A binder for this site on the flagellar secretion chaperone FliS faces a mixed chemical problem. The helical surface places nonpolar side chains, which are best shielded from water, beside glutamines and charged groups, mostly basic, which need polar partners once that water is displaced.

The target sequence is: MNLALKKQFIKQYSDNYVETAVSEATPHKLVEMLYDAATRNIKLAKVFIQQGNNEKKSEHINKALAIINALRAGVDMDKGGEVAGNLFDLYDYCYRRLFEASLKNDTEVLDEILSHITSVSEAWKDMPENYRRASKAQIDQMSA

The starting binder, a 112-residue nanobody, is: EVQLVESGGGLVQAGGSLRLSCVASGIDLDSDLTAWYRQPPGNERDWVATILDDETYYADSVKGRFTVSRDNAKNTLYLQMNSLEPEDTATYYCWDEDTRIWGQGTLVTVSS

The two are predicted to dock like this:
């Protein structure tokens, strides 16, 4: 993920995150928390499919969809090059398949999406230390 | 090697209680989705209970009677079964979401 893409993702999420729990978190940490929240909601949707509770299943699917949409909206296609395009395509795929899986209660598709999000989350956590510790102000200064 | 080993099954009279254990080796059970399933004789495997991040979820047929818990220091998943009914007779299995493995199962028989 190039610097311009990272900056846009970080800025988008620092403006849209849950206030109290993340108010002191770095932009990198905020995105990490979004990946964790997406996987948690998909896992809970699987539990509610098992319970036959369509209302609770839909609640958690909708939360996961919103998170993936926020991640997708944060991709800077103009400045991000090939990496931005691949990431956007992945989020777009996950969004469409997650919606489809919810309609059919298809837990195998949910597992596929969990695999994709986990892979991206692991790559995000392996990012170099200087990007992991950067504040919003530092990220804004990096883009000129 | 990843392994889940269930124990604590046996014969009990209706109204009785049992506590099942599932000891994990080769993986840590903490912070992951882990669950109990059961397979009644001649039937398919049914979901019983799940624990994720210390939140617990139950099938309607066992809610209020069964309690799932996890002891991370012992790497063990528990199922406390109270007010047992003959319909609870089954082989009980432990499940781990990340590895997608099952334990060998432990048989619970509830006599009337």
């Amino acid at each position: 993920m190039n610097l311009a893409l990272k900056k846009q993702f970080i800025k988008q999420y620092s403006d849209n995150y849950v206030e109290t729990a993340v108010s002191e978190a770095t932009p990198h940490k905020l995105v990490e928390m979004l990946y964790d929240a997406a996987t948690r909601n998909i896992k809970l949707a699987k539990v509610f499919i098992q319970q036959g509770n369509n209302e609770k299943k839909s609640e958690h699917i909708n939360k996961a969809l919103a998170i993936i949409n926020a991640l997708r909206a944060g991709v800077d296609m103009d400045k991000g090059g090939e990496v931005a395009g691949n990431l956007f395509d992945l989020y777009d795929y996950c969004y469409r398949r997650l919606f489809e899986a919810s309609l059919k209660n298809d837990t195998e598709v949910l597992d596929e999406i969990l695999s994709h999000i986990t892979s991206v989350s692991e790559a995000w956590k392996d990012m170099p230390e200087n990007y992991r510790r950067a504040s919003k102000a530092q990220i804004d200064q990096m883009s000129a | 090697e990843v392994q889940l080993v269930e124990s604590g099954g046996g014969l009990v009279q209706a109204g009785g209680s049992l506590r099942l254990s599932c000891v994990a080796s080769g993986i840590d059970l903490d912070s992951d989705l882990t669950a109990w399933y059961r397979q009644p004789p001649g039937n398919e495997r049914d979901w019983v209970a799940t624990i994720l991040d210390d939140e617990t979820y139950y099938a309607d047929s066992v809610k209020g009677r069964f309690t799932v818990s996890r002891d991370n220091a012992k790497n063990t998943l528990y199922l406390q079964m109270n007010s047992l009914e003959p319909e609870d007779t089954a082989t009980y299995y432990c499940w781990d979401e990340d590895t997608r493995i099952w334990g060998q199962g432990t048989l619970v028989t509830v006599s009337s």

All structures and changes in binding described here are computed predictions, not experimental observations. Residues are numbered sequentially along each chain, not by an antibody scheme. Each design is made from the template, the best sequence so far.

At the outset, the binder's framework residues Y37 and W47 meet FliS Q50, while its CDR2 loop covers FliS L44, V47 and F48. Acidic side chains from the three CDR loops pair with FliS R40, K43 and K46.

Design 1 makes the substitution D28T in CDR1, where the aspartate has no lasting contact with the target. Computed against the template, the change is flat for binding. The threonine also stays clear of FliS, and although contacts shift around binder W47 and Y57, the template is retained.

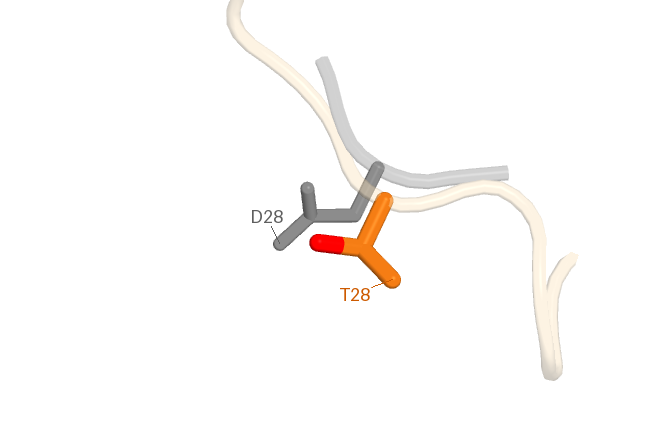
D28T, with the old side chain gray and the new one orange; target residues, blue in close-ups, are too distant to appear here. In every panel, a dashed line is a polar contact in that particular model; the discussion ignores those that don't recur across predictions.

Design 2 makes Y57I in CDR2, replacing a tyrosine that rests against FliS L44, V47 and F48. This renders the binder neither more nor less potent in predicted binding, and it is not adopted. Isoleucine touches only FliS F48, while binder D54 gains a salt bridge to FliS R40, which may offset the lost packing.

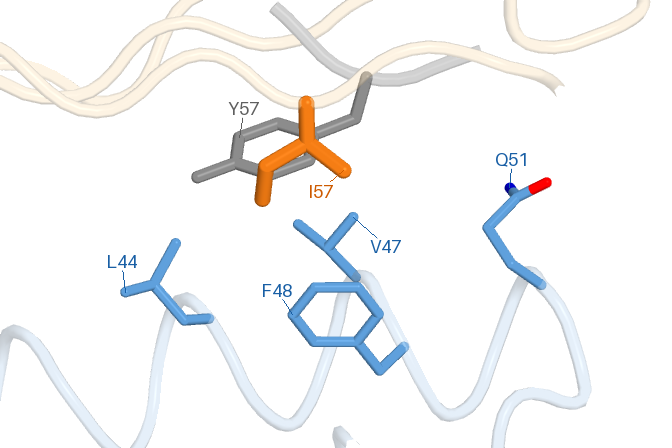
Y57I beside FliS L44, V47, F48 and Q51.

Design 3 combines D32V in CDR1 with Y57F and Y58R in CDR2. In the template, D32 pairs with FliS K43, Y57 covers the nonpolar patch, and Y58 makes a backbone hydrogen bond to FliS Q51. With these substitutions present, the binder's hold is expected to loosen greatly. No reliable bound arrangement emerges. Loss of the salt bridge is a plausible cause, but the three effects cannot be separated.

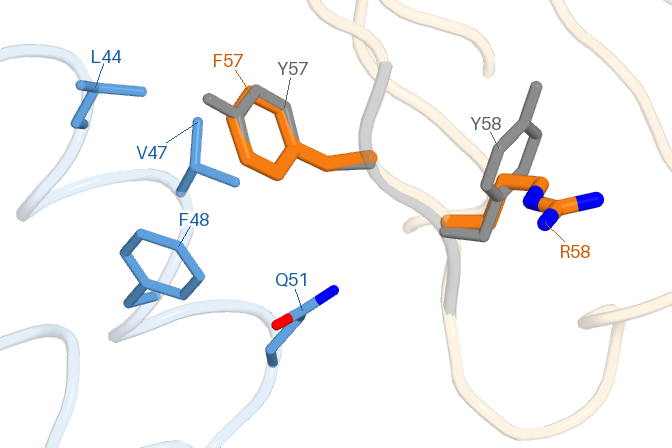
Y57F and Y58R, laid onto the template's pose, near FliS L44, V47, F48 and Q51.

Design 4 joins L52S and Y57M in CDR2 with R100Y in CDR3. Both L52 and Y57 touch FliS L44, and R100 forms a salt bridge with FliS D111. The set likely makes a far looser binder than the template. Its placement on FliS is uncertain, though reduced nonpolar cover and a missing charge could both contribute.

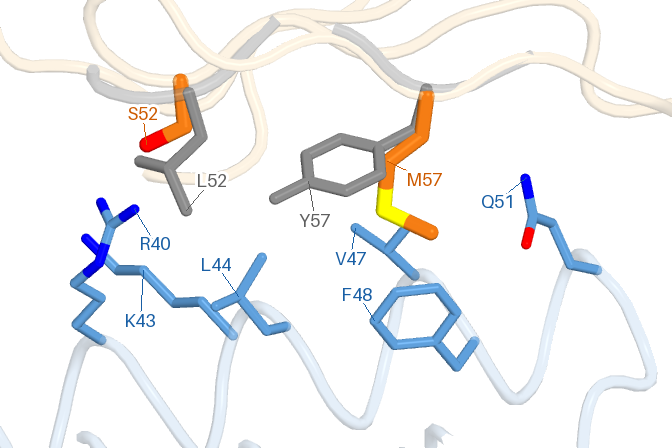
Y57M and L52S, laid onto the template's pose, with FliS R40, K43, L44, V47, F48 and Q51.

Design 5 carries L52Q, E97W and R100W, replacing residues that meet FliS L44, K46 and D111, respectively. The mutant is predicted to bind far less avidly than the template. Its contacts cannot be assigned, but bulky, neutral indoles cannot reproduce the CDR3 salt bridges they replace, and glutamine may be a poor partner for leucine.

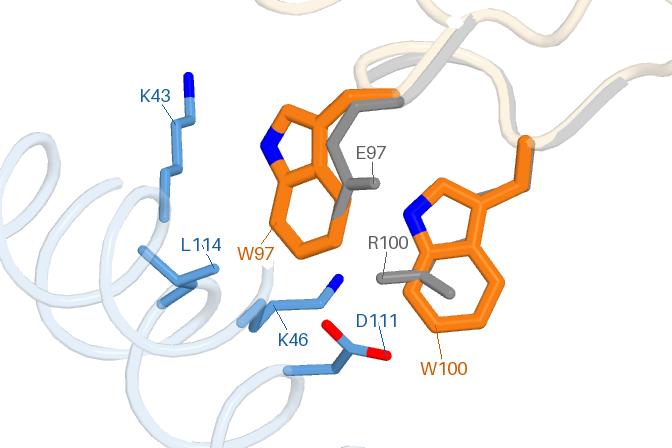
E97W and R100W, laid onto the template's pose, with FliS K43, K46, D111 and L114.

Design 6 makes D32K alone, at the CDR1 aspartate paired with FliS K43. The computed effect is strongly negative for binding. No dependable complex is obtained, and the likely reason is that a lysine facing another lysine turns attraction into repulsion.

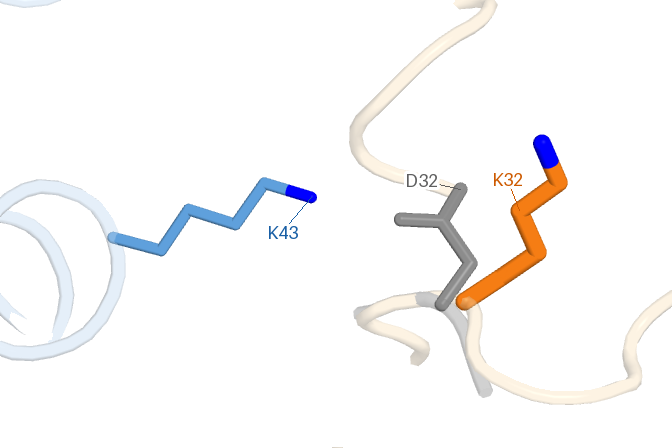
D32K beside FliS K43.

Design 7 makes E97R in CDR3, where the glutamate bridges to FliS K46 while lying near the like-charged FliS D111. This renders the binder far less potent in modelled binding, with no well-defined position on the target. Arginine might in principle suit the target's aspartate, so the result suggests that pairing with its lysine matters more here.

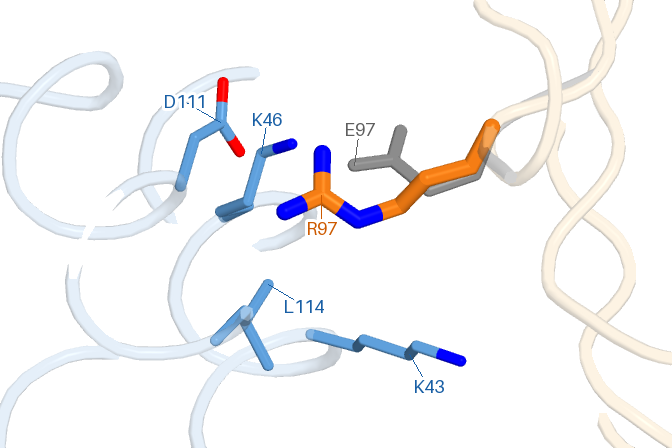
E97R, laid onto the template's pose, with FliS K43, K46, D111 and L114.

Design 8 makes R100P. The arginine lies against FliS D111 and pairs with its charge, close to the positive FliS K46. With proline present, the predicted hold loosens sharply, and the bound geometry is unresolved. Proline removes the charge and restricts the backbone, either of which could unsettle CDR3.

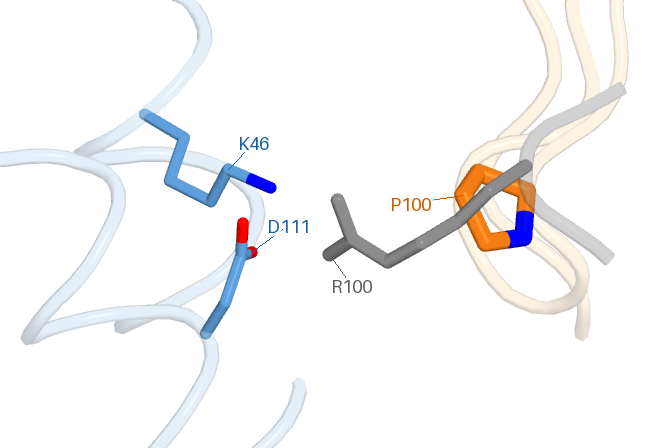
R100P beside FliS K46 and D111.

Design 9 makes Y57L, again at the tyrosine over FliS L44, V47 and F48. The prediction is a looser binder than the template, which is still the starting sequence. There are no trustworthy contacts to explain this. Since isoleucine is tolerated, side-chain shape seems a better explanation than loss of the aromatic ring.

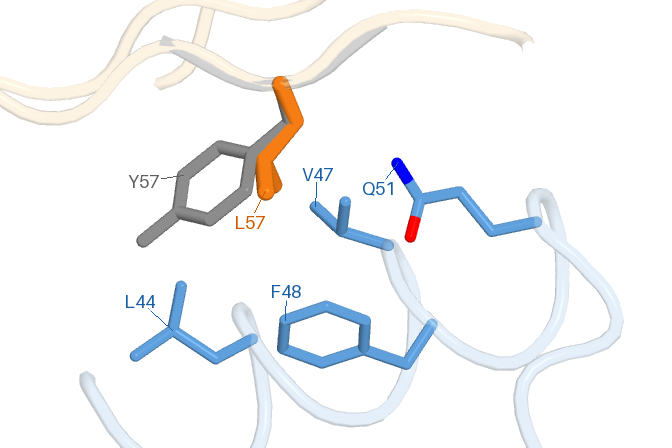
Y57L, laid onto the template's pose, with FliS L44, V47, F48 and Q51.

Design 10 combines Y57I, Y58D and R100K, at residues that meet the target's nonpolar patch, Q51 and D111, respectively. By prediction, this mutant should bind more avidly, and it becomes the template. I57 lies against FliS V47, F48 and Q51, D58 preserves the backbone hydrogen bond, and K100 keeps the salt bridge. The added acid may suit this largely basic site. Y57I alone is neutral, so the gain probably involves the other substitutions, but neither is isolated.

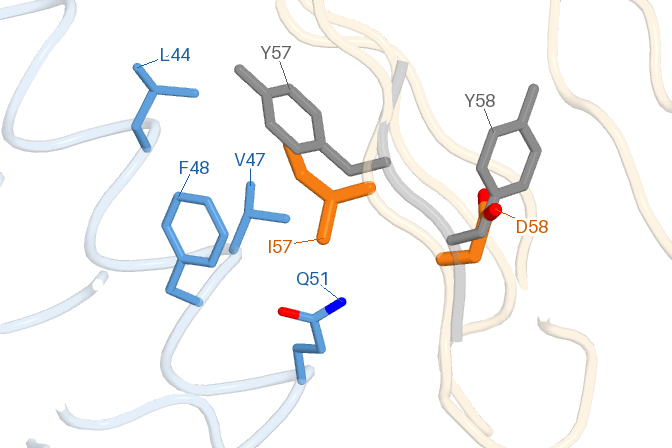
Y57I and Y58D beside FliS L44, V47, F48 and Q51.

Design 11 makes L52I in CDR2, where the leucine of the new template touches FliS R40 and L44. Computed against that template, the change is negative for binding, and leucine stays. Isoleucine reaches the same partners, but binder I57 loses contact with FliS Q51. Branching nearer the backbone may disturb how the loop sits.

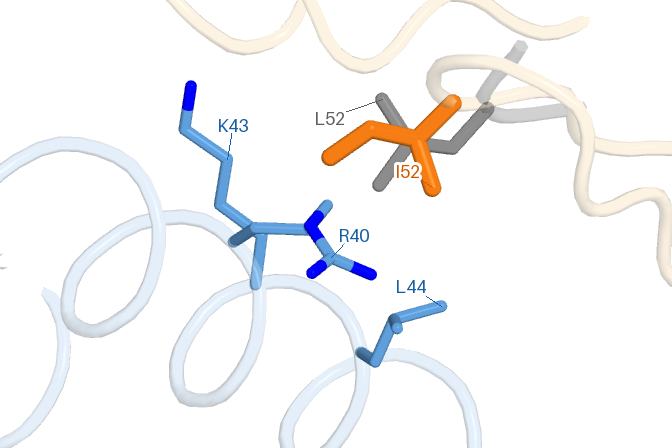
L52I beside FliS R40, K43 and L44.

Design 12 makes L33M in CDR1, at a leucine lying against FliS K43 and V47. The substitution renders the binder more potent in predicted binding and is carried forward. Methionine has the same partners, so the contacts alone do not explain the gain. Its flexible, unbranched chain may fit better between the valine and the hydrocarbon stem of the lysine.

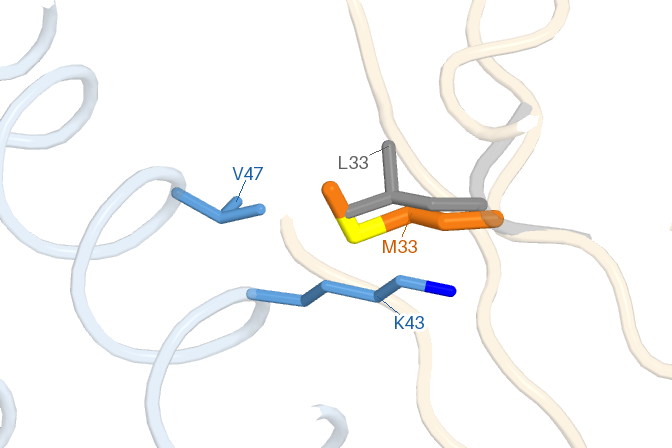
L33M beside FliS K43 and V47.

Design 13 applies D28T to this updated template, in which the aspartate still has no stable partner on FliS. With threonine present, the binder's grip is expected to stay about the same. The new side chain likewise engages nothing on the target, and D28 remains.

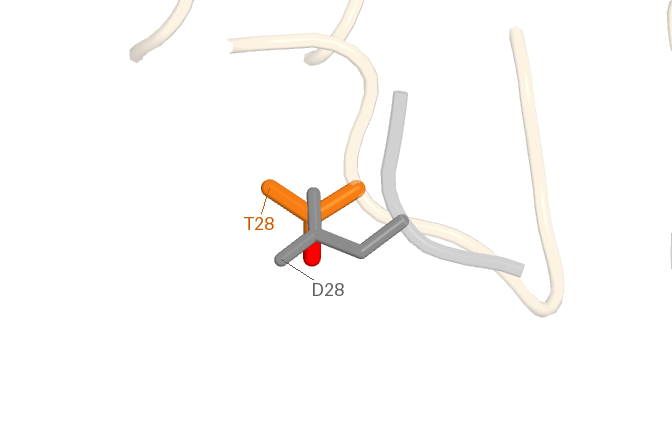
D28T, with no FliS residue near enough to be drawn.

Design 14 combines E55D and D58E in CDR2 with D98N in CDR3. E55 pairs with FliS R40 and touches FliS L44, D58 makes the backbone hydrogen bond to FliS Q51, and D98 pairs with FliS K43. Together the substitutions are predicted to make a much looser binder, with no credible docking geometry, and they are set aside. Shorter reach at 55 or lost charge at 98 could be responsible, although an effect at 58 cannot be excluded.

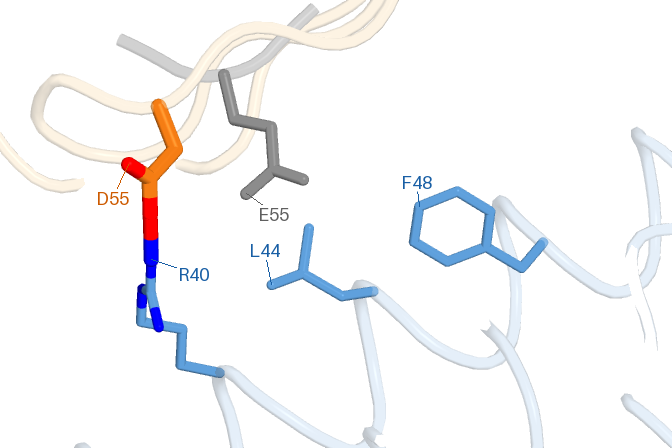
E55D beside FliS R40, L44 and F48.

Design 15 makes E97D, shortening the CDR3 acid that pairs with FliS K46 near FliS D111. The mutant is expected to bind more avidly and becomes the template. Aspartate retains both the salt bridge and the like-charged neighbor, while binder L52 gains contact with FliS K43. The shorter chain may let the binder settle more closely while keeping the charge that E97R reverses.

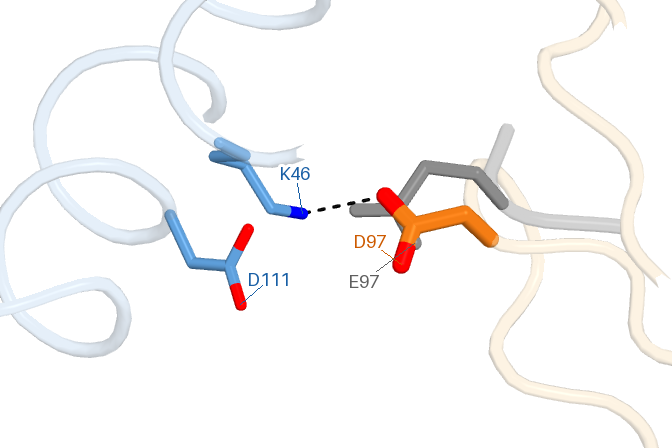
E97D beside FliS K46 and D111.

Design 16 makes L29I, at a CDR1 leucine with no persistent target contact. The computed result is flat for binding, and the template stands. Isoleucine also stays out of the interface, which probably accounts for the indifference.

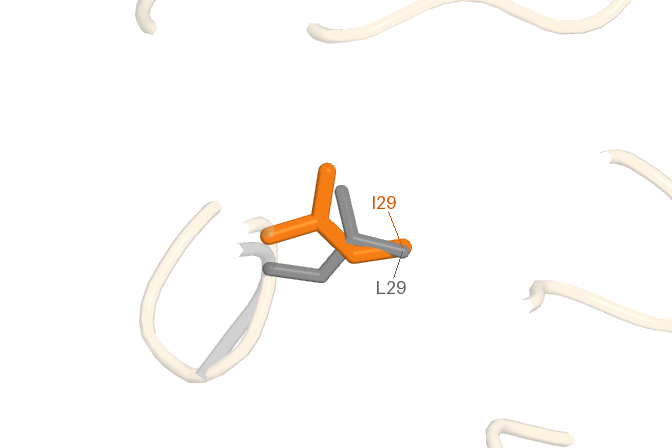
L29I, with no FliS residue near enough to be drawn.

The best overall is design 15, which carries L33M, Y57I, Y58D, E97D and R100K. It is predicted to bind far better than the starting nanobody, through a confidently modelled interface.

Its sequence is: EVQLVESGGGLVQAGGSLRLSCVASGIDLDSDMTAWYRQPPGNERDWVATILDDETIDADSVKGRFTVSRDNAKNTLYLQMNSLEPEDTATYYCWDDDTKIWGQGTLVTVSS

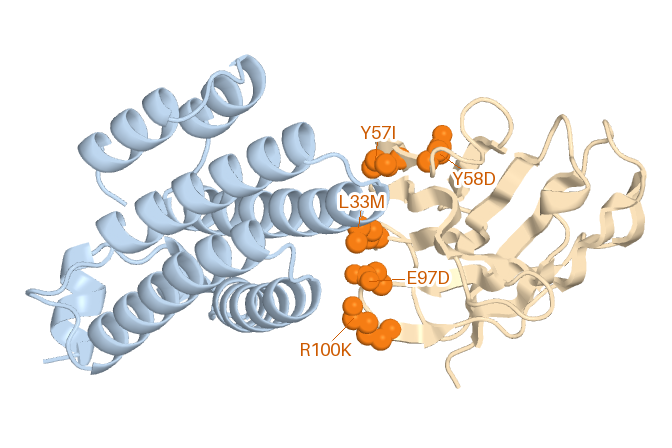
The final complex, with FliS pale blue, the binder pale orange and the side chains that differ from the start as orange spheres.

For this target, the predictions favor fitted nonpolar packing alongside complementary charges. Binder M33, W47, T50, L52 and I57 cover the surface around FliS L44, V47 and F48. Shape matters: methionine is preferred to leucine at 33, leucine to isoleucine at 52, and isoleucine or tyrosine to leucine at 57. Binder Y37 supplies a hydrogen bond to FliS Q50, and position 58 makes a backbone hydrogen bond to FliS Q51.

The favored binder presents acids at 53 and 55 to FliS R40, at 98 to FliS K43, and at 97, preferably aspartate, to FliS K46, with a basic residue at 100 for FliS D111. The predictions argue against positive charge at 32 or 97, proline at 100, and combined substitutions that strip away salt bridges, while the changes tried at 28 and 29 offer no evident benefit.